Designing a small binder for a YkgJ family cysteine cluster protein

The site on the YkgJ family cysteine cluster protein from Fervidicoccus fontis poses a mixed chemical problem. An exposed strand edge offers backbone hydrogen bonds, the neighbouring helices offer hydrophobic side chains, and both acids and bases lie among them. A binder has to cover the greasy surface while accommodating those charges.

The target sequence: MFKFNCLLCGAVCCTFKSEEESPLVFPWEKRRLERLNKSSMFEPYIIYKINNEEIGVLMYRWKIEGRCLFLNREGRCTIHNSKPLSCKMFPLIIGLDDFTLRVSADCEVVKNHINDLETSDPKSSFPAEYPHAMKVFELIIKYDREAKKKGWNREIFKKEYSAHRIIDIDNLIKI

The starting design, a 70-residue minibinder: MRVYKFKVFPFYDEDGDLVIAFLPPEKQVDIPSGGEFLSLTDEELREFYEKVKKEAEKRGLNIFVYKLED

This is the structural model for those sequences.
């Protein structure tokens, strides 16, 4: 029975081929990362359209290309205890467009055990990472439910929203 | 690179607690796609989950279910 144990290599989970592969973070995580390093850059990604002038942001794309700002020379995360949930749950990945739980084959530990994973219980296989993935799903689902009550539709951020007033979702909905 | 995936099927049970089911790959069981869950009522989601559960049991497929309590 496969049970994931991170090798702490740091190279795969903290090095990104493009900004589009970088992690998604909630607004409060974005604000925390900004306080830790002012060079942190973010772009709205999952939003709710409130009206023709305003959007509420559920998740931001943390814009990292190449090596993460918090990865030290020894390959370790310098903010390990303050990592966003998306980093804490790696190699588990959320497929937002099809609402799936996936596992990254870019992780060397996962790559070496691919055949054991296909129908394995995610909780049993990834005991340290699974609770963080569950928290991400819980938050998305709870915000979606409250947004639905307000008549707000969830969308992927588009260029046409660049002129909209941006409001962090936790200032609009309390869950 | 994706190794495997489970469809995430969330619903609120009759007690109001959030349940998250991880369902086998789509080609094995018919399930709603994408964000279609948002158009269904809690009762419709529970009913659909029971259909999927019965289908998975007939085919010997595993479903993993987790209840989140506030």
């Amino acid at each position: 029975m496969f049970k994931f144990n991170c090798l702490l290599c740091g190279a795969v989970c903290c090095t990104f081929k493009s900004e589009e592969e970088s992690p998604l973070v909630f607004p409060w995580e974005k604000r925390r990362l900004e306080r830790l390093n002012k060079s942190s850059m973010f772009e709205p990604y999952i939003i709710y359209k409130i009206n023709n002038e305003e959007i509420g942001v559920l998740m931001y794309r943390w814009k990292i290309e190449g090596r993460c700002l918090f990865l030290n020379r020894e390959g370790r995360c310098t903010i390990h205890n303050s990592k966003p949930l998306s980093c804490k749950m790696f190699p588990l990945i959320i497929g937002l467009d099809d609402f799936t739980l996936r596992v990254s084959a870019d992780c060397e530990v996962v790559k070496n055990h691919i055949n054991d994973l296909e129908t394995s219980d995610p909780k049993s296989s990834f005991p340290a990472e699974y609770p963080h993935a569950m928290k991400v799903f819980e938050l998305i689902i709870k915000y979606d439910r409250e947004a639905k009550k307000k008549g707000w539709n969830r969308e992927i951020f588009k260029k046409e929203y660049s002129a909209h007033r941006i409001i962090d979702i936790d200032n609009l909905i309390k869950i | 690179m994706r190794v495997y995936k489970f469809k995430v099927f969330p619903f609120y049970d009759e007690d109001g607690d959030l349940v998250i089911a991880f369902l086998p790959p789509e080609k094995q069981v018919d399930i709603p796609s994408g964000g279609e869950f948002l158009s269904l009522t809690d009762e419709e989601l529970r009913e659909f989950y029971e259909k999927v559960k019965k289908e998975a049991e007939k085919r010997g497929l595993n479903i993993f279910v987790y209840k989140l309590e506030d």

All structures here were computed, and every effect on binding comes from a calculated interface score rather than an experiment.

In the starting model, the binder's first strand paired with the target's strand around F99 to V103, while its other two strands faced the target's helices and the loop at S120 and D121. Residues numbered up to 70 below are the binder's, and those above 90 are the target's. Each mutant was made from, and compared with, the best design so far, which I call the template.

The first mutant, K7→M + L18→D + L68→F, was predicted to diminish binding greatly. It could not be placed reliably on the target, so only the old contacts offer clues. K7 had hydrogen bonded to the backbone of D98, L68 had touched M134 and E138, and L18 had rested against E138 and I141. An aspartate between an acid and a hydrophobe is a plausible culprit, though it was not tested alone.

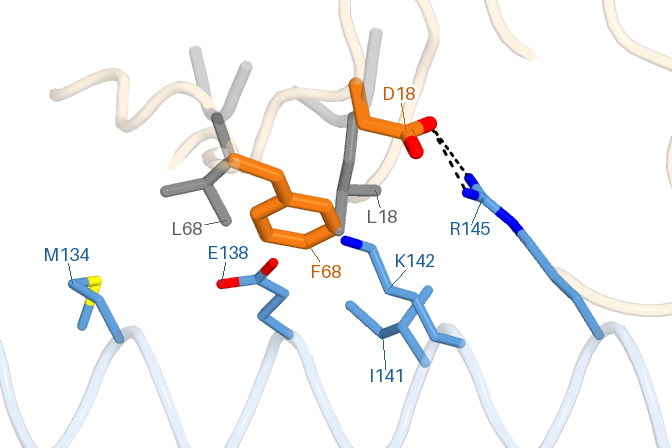
L68→F and L18→D near target M134, E138 and I141, with old side chains gray, new ones orange and target residues blue. Dashes in these pictures mark polar contacts in a single prediction; the text counts only contacts that most of the models share.

With F6→I + N62→S + Y66→F, predicted binding was far weaker, again without a trustworthy model of the complex. F6 had paired its backbone with L101 and laid its ring against P122, Y66 had hydrogen bonded to D121, and N62 had only grazed T119. A branched isoleucine may be a poor substitute for that flat ring.

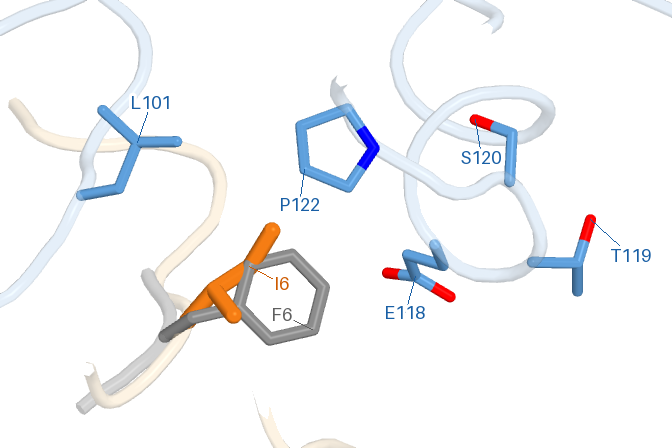
F6→I beside target L101, S120 and P122.

Y4→F + I20→E + F64→E was expected to reduce affinity sharply, and its docking was likewise uncertain. Removing the hydroxyl from Y4, which lay against V103, L117 and E118, was the mildest change. The others put acids where I20 had covered M134 and I141 and where F64 had covered S120, D121 and P122. Burying charge there, especially beside D121, would probably be costly.

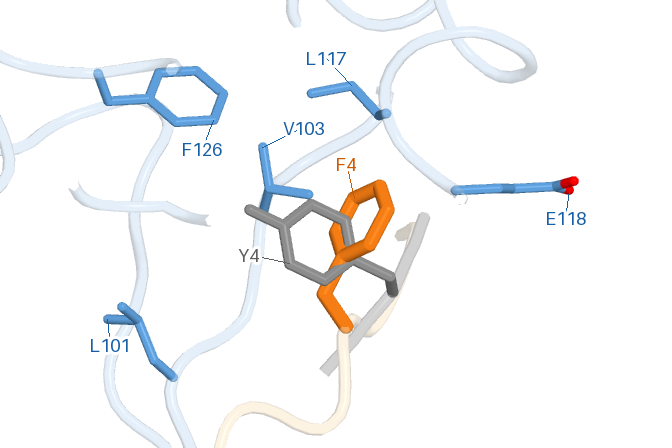
Y4→F among target V103, L117 and E118.

R2→Y + F22→L made the modelled interaction stronger. R2 had sat close to the target's R102, and tyrosine kept that contact without the like charge. F22 had touched L101, Y130 and M134, whereas the smaller leucine touched L101 and P122. Relief of repulsion is an attractive explanation, but a better fit at position 22 could also have contributed. This mutant became the template.

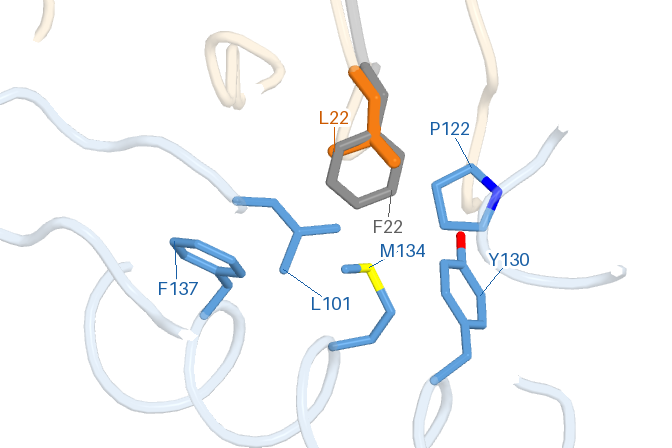
F22→L with target L101, P122, Y130 and M134.

V3→I + F64→D was markedly inferior by the score. Isoleucine retained the backbone pairing with V103 and the contacts with A105 and I114, though it lost V110. The aspartate gained a hydrogen bond to Y130, but gave up the ring's cover of S120 to P122 and brought a negative charge near D121. That exchange seems the likelier source of the loss.

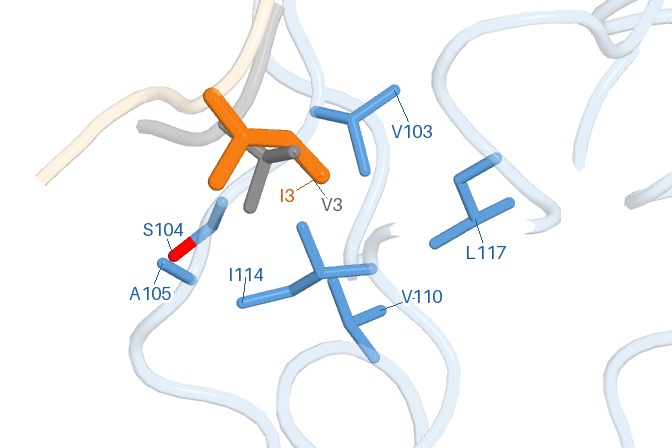
V3→I beside target V103, A105, V110 and I114.

For G34→R + F64→Y, predicted binding was essentially unchanged, and the template stayed. Tyrosine covered the same three residues as F64, consistent with a ring being what this spot needs. G34, in the binder's first helix, had hardly reached the target, and the arginine came near the like-charged R154 without finding a partner.

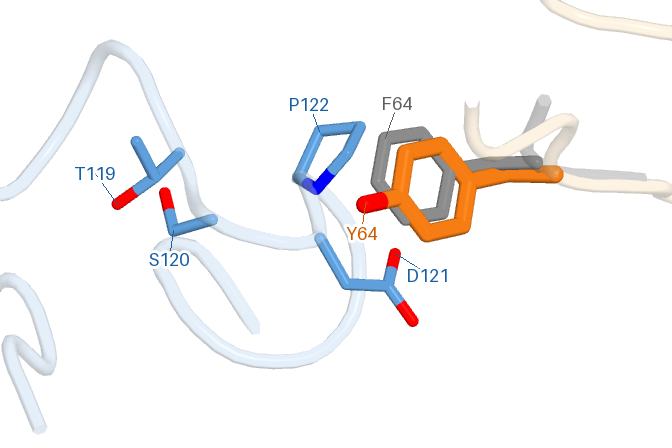
F64→Y against target S120, D121 and P122.

The modelled interaction got much weaker with K5→E + F6→Y + P24→R. Reversing the charge at position 5 traded a salt bridge with D98 for one with R102, leaving the glutamate near the acidic D98. Y6 hydrogen bonded to the backbone of S120, and R24 to that of E118, but L22 lost P122 and F64 lost S120. The new polar contacts may have come at the expense of nearby packing.

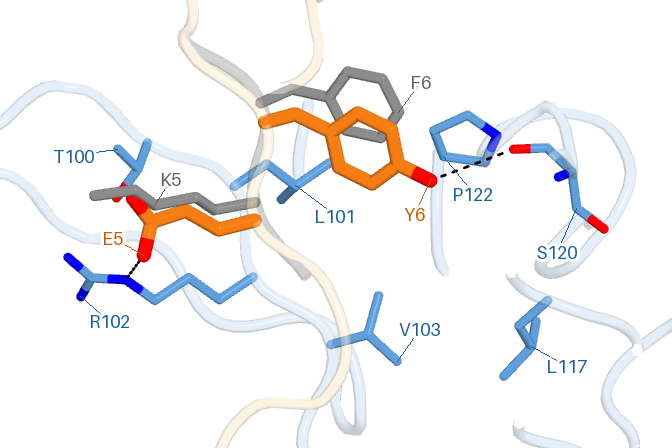
F6→Y and K5→E near target L101, R102, S120 and P122.

F6→Y + P10→E was also expected to reduce affinity substantially. Y6 again reached the S120 backbone while staying against P122. P10 had touched both F99 and I141, and glutamate kept only I141, placing a charge on a hydrophobic patch. Both mutants containing Y6 fared badly, which casts suspicion on the extra hydroxyl without isolating it.

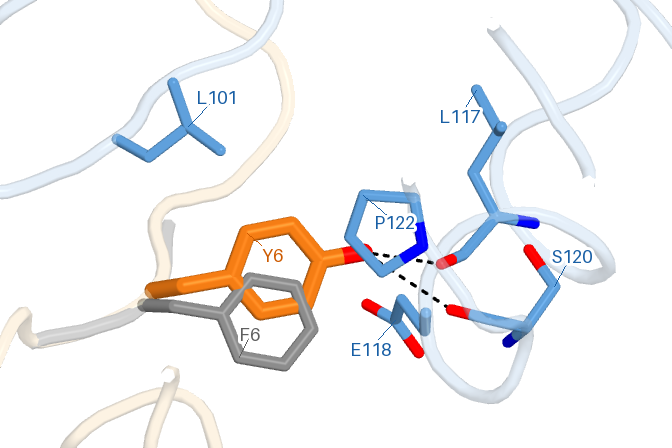
F6→Y with target L101, S120 and P122.

Next came I20→V + F64→L + Y66→R, for which predicted binding was much weaker. Valine fell short of the hydrophobic surface at F137 and I141 that I20 had covered, and L64 no longer reached S120. Y66, which in this template lay against Y130 and M134, gave way to an arginine near the positive K123. Each change thinned the packing, and the losses may have added up.

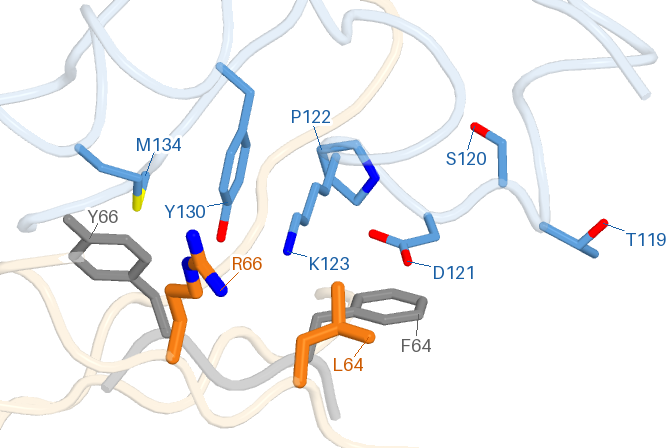
F64→L and Y66→R near target D121, P122, K123, Y130 and M134.

Y12→F + S39→E + F64→S was predicted to diminish binding. F12 stayed against R145 and added I141, and E39, in the first helix, formed a salt bridge with K148. Serine at position 64 hydrogen bonded to D121 but could not cover the loop as the ring had. I would infer that the lost packing outweighed the gains.

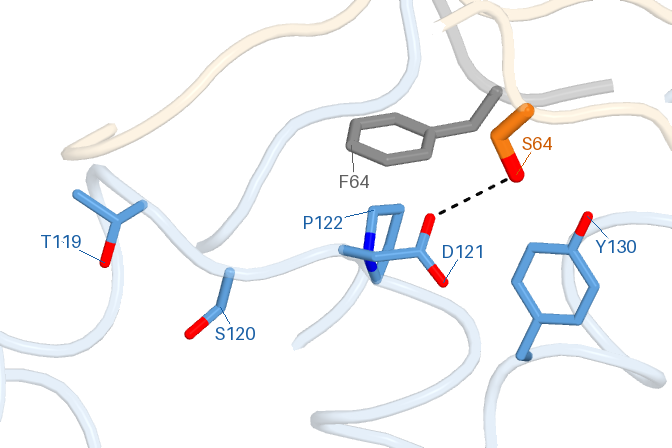
F64→S beside target S120, D121 and P122.

M1→G + Y4→L + G34→R was expected to enhance affinity. Glycine kept the backbone hydrogen bond to A105 while shedding methionine's packing, and leucine preserved Y4's contacts with V103, L117 and E118. This time R34 lay against F99 and formed a salt bridge with D144, although still near R154. That bridge may have helped, but the same change had appeared in a neutral mutant, so the credit belongs to the set. All three changes went into the new template.

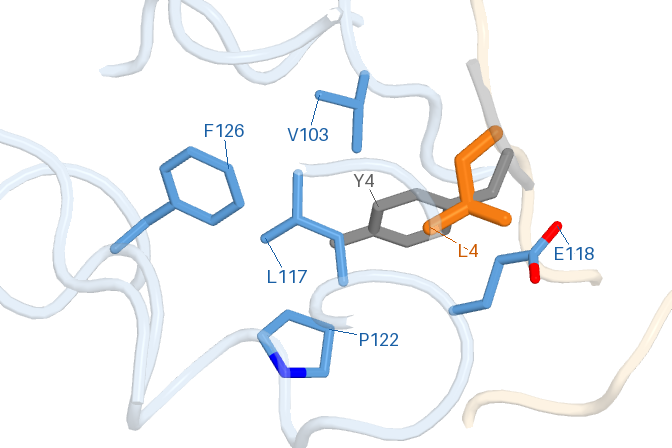
Y4→L among target V103, L117 and E118.

P10→L + Y66→F proved far inferior by the score. Leucine kept F99 and I141 and added F137, while F66 shifted from M134 toward D121 and K123. Elsewhere, I20 lost I141 and F64 lost P122. The larger residue at position 10 may have pushed the sheet out of its seat, even as it gained contact itself.

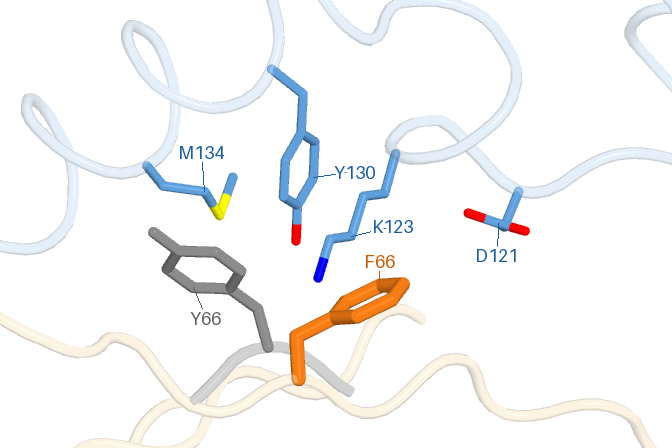
Y66→F with target D121, K123, Y130 and M134.

With K5→N + P10→V + Y12→G, the modelled interaction weakened greatly. Asparagine hydrogen bonded to R102 but lost the D98 salt bridge and the contact with T100. Valine at position 10 lost F99, and glycine left almost nothing to meet R145. Acidic, large and small replacements for P10 had now all accompanied large losses, suggesting that proline's particular shape matters.

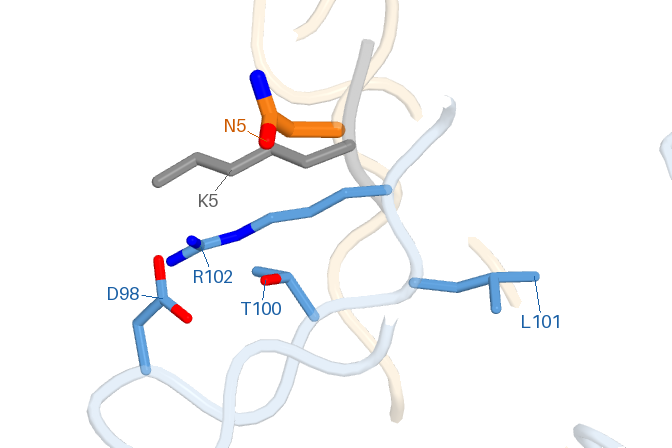
K5→N near target D98, T100 and R102.

K5→E + P24→R + Y66→F left predicted binding about where it was, so none was adopted. E5 again formed a salt bridge with R102, R24 reached the E118 backbone, and F66 kept Y66's contacts with Y130 and M134. Since these changes could be tolerated, F6→Y and P10→L became stronger suspects in the earlier losses, although the backgrounds differed.

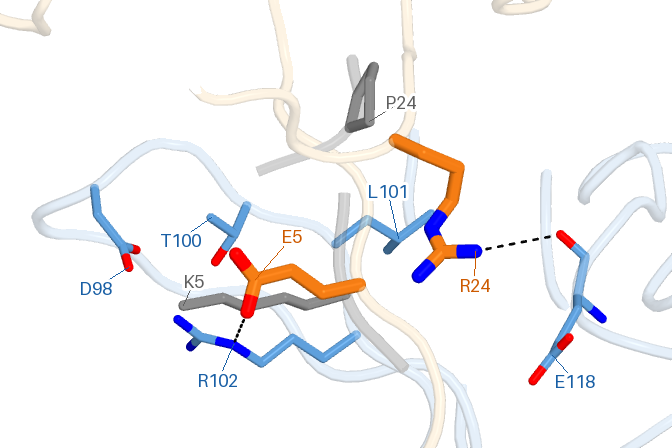
K5→E and P24→R with target D98, R102 and E118.

S39→A + L68→M scored level with the template and was not kept. Alanine only brushed K148, where serine had made no lasting contact. Methionine, in the binder's terminal loop, retained E138 and extended to M134. The extra contact brought no evident benefit, perhaps because it lay at the rim.

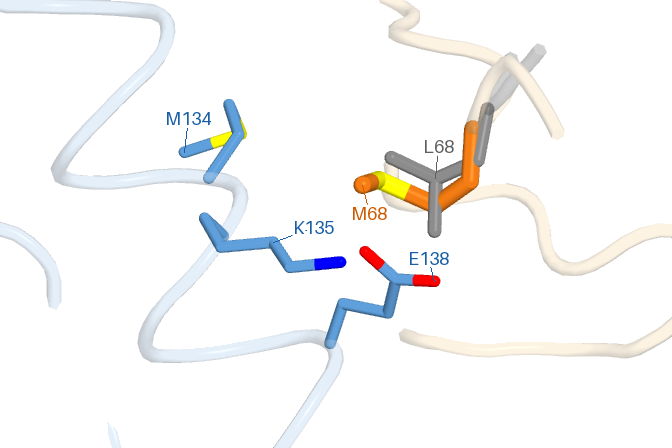
L68→M beside target M134 and E138.

K5→W + R34→V + L38→K was expected to have little net effect on affinity, and the template stood. The model nevertheless changed considerably. Tryptophan left the D98 and R102 side of the strand for a hydrophobic pocket lined by L92, L101, V103, L117, P122 and F126, and L4 lost its backbone pairing with V103. V34 touched D98 but gave up the D144 bridge, while the backbone of K38 hydrogen bonded to K148. New burial may have just offset the lost pairing and salt bridges.

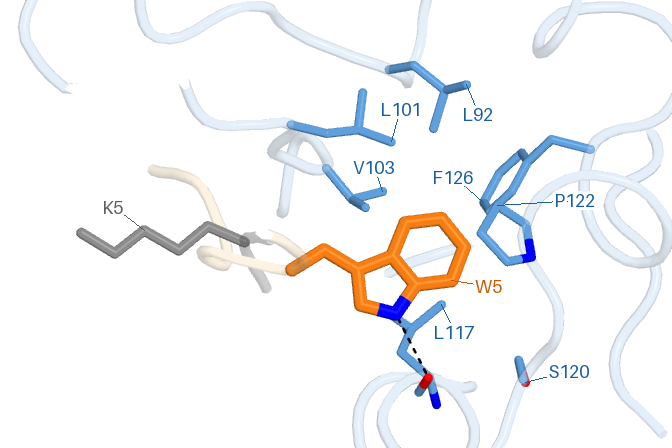
K5→W among target L92, L101, V103, L117, P122 and F126.

L4→W + Y66→I + L68→H was predicted to diminish binding severely. This tryptophan reached P122 and F126 and hydrogen bonded to the L117 backbone, but the pairing with V103 disappeared. I66 kept M134 and lost Y130, and H68 added a hydrogen bond to E138. I20, L22 and F64 each lost a contact too, suggesting a poorer fit across the sheet, for which either the bulky tryptophan or the missing ring at 66 could be responsible.

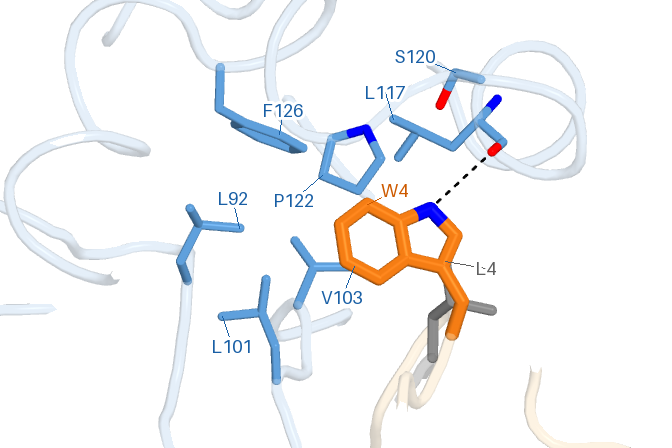
L4→W with target V103, L117, P122 and F126.

For F64→Y + Y66→F, the modelled interaction was about as strong as before, and the template was retained. Y64 covered the same loop and added a hydrogen bond to the S120 backbone, while F66 stayed against Y130 and M134. The rings appeared to matter more than their hydroxyls.

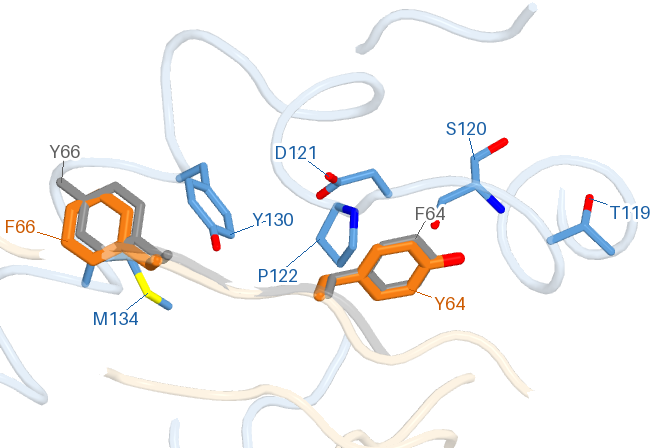
F64→Y and Y66→F against target S120, D121, P122, Y130 and M134.

The best design overall therefore carried M1→G + R2→Y + Y4→L + F22→L + G34→R. Its predicted binding was far stronger than that of the starting design, and its interface was modelled with confidence.

Its sequence: GYVLKFKVFPFYDEDGDLVIALLPPEKQVDIPSRGEFLSLTDEELREFYEKVKKEAEKRGLNIFVYKLED

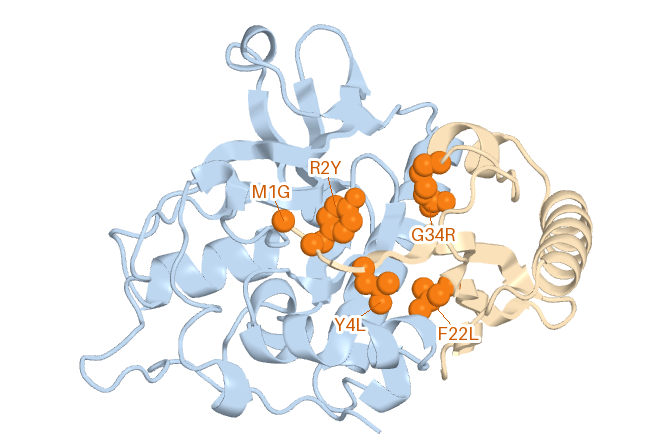
The final complex, with the target pale blue, the binder pale orange and the side chains that differ from the start as orange spheres.

For this target, the predictions favor a first strand that keeps its backbone pairing with F99, L101, V103 and A105, carrying compact hydrophobes at 3, 4 and 8, phenylalanine at 6 and proline at 10. Leucine at 18 and 22 and isoleucine at 20 cover the hydrophobic surface around L101, M134 and I141. Positions 64 and 66 appear to want aromatic rings, either phenylalanine or tyrosine, against the S120 to P122 stretch and against Y130 and M134. At the edges, the best model has a neutral residue at 2 beside R102, a ring at 12 against R145, and salt bridges from K5 to D98, R34 to D144 and D42 to R145, though 5 and 34 tolerated alternatives.

With the caution that changes were always tested in groups, the predictions argue against acids at 10, 18, 20 or 64, against replacing F6 or P10, and against trading the rings at 64 and 66 for non-aromatic side chains. They also give little reason to chase an extra hydrogen bond or a bulky pocket filler at the cost of existing packing or strand pairing.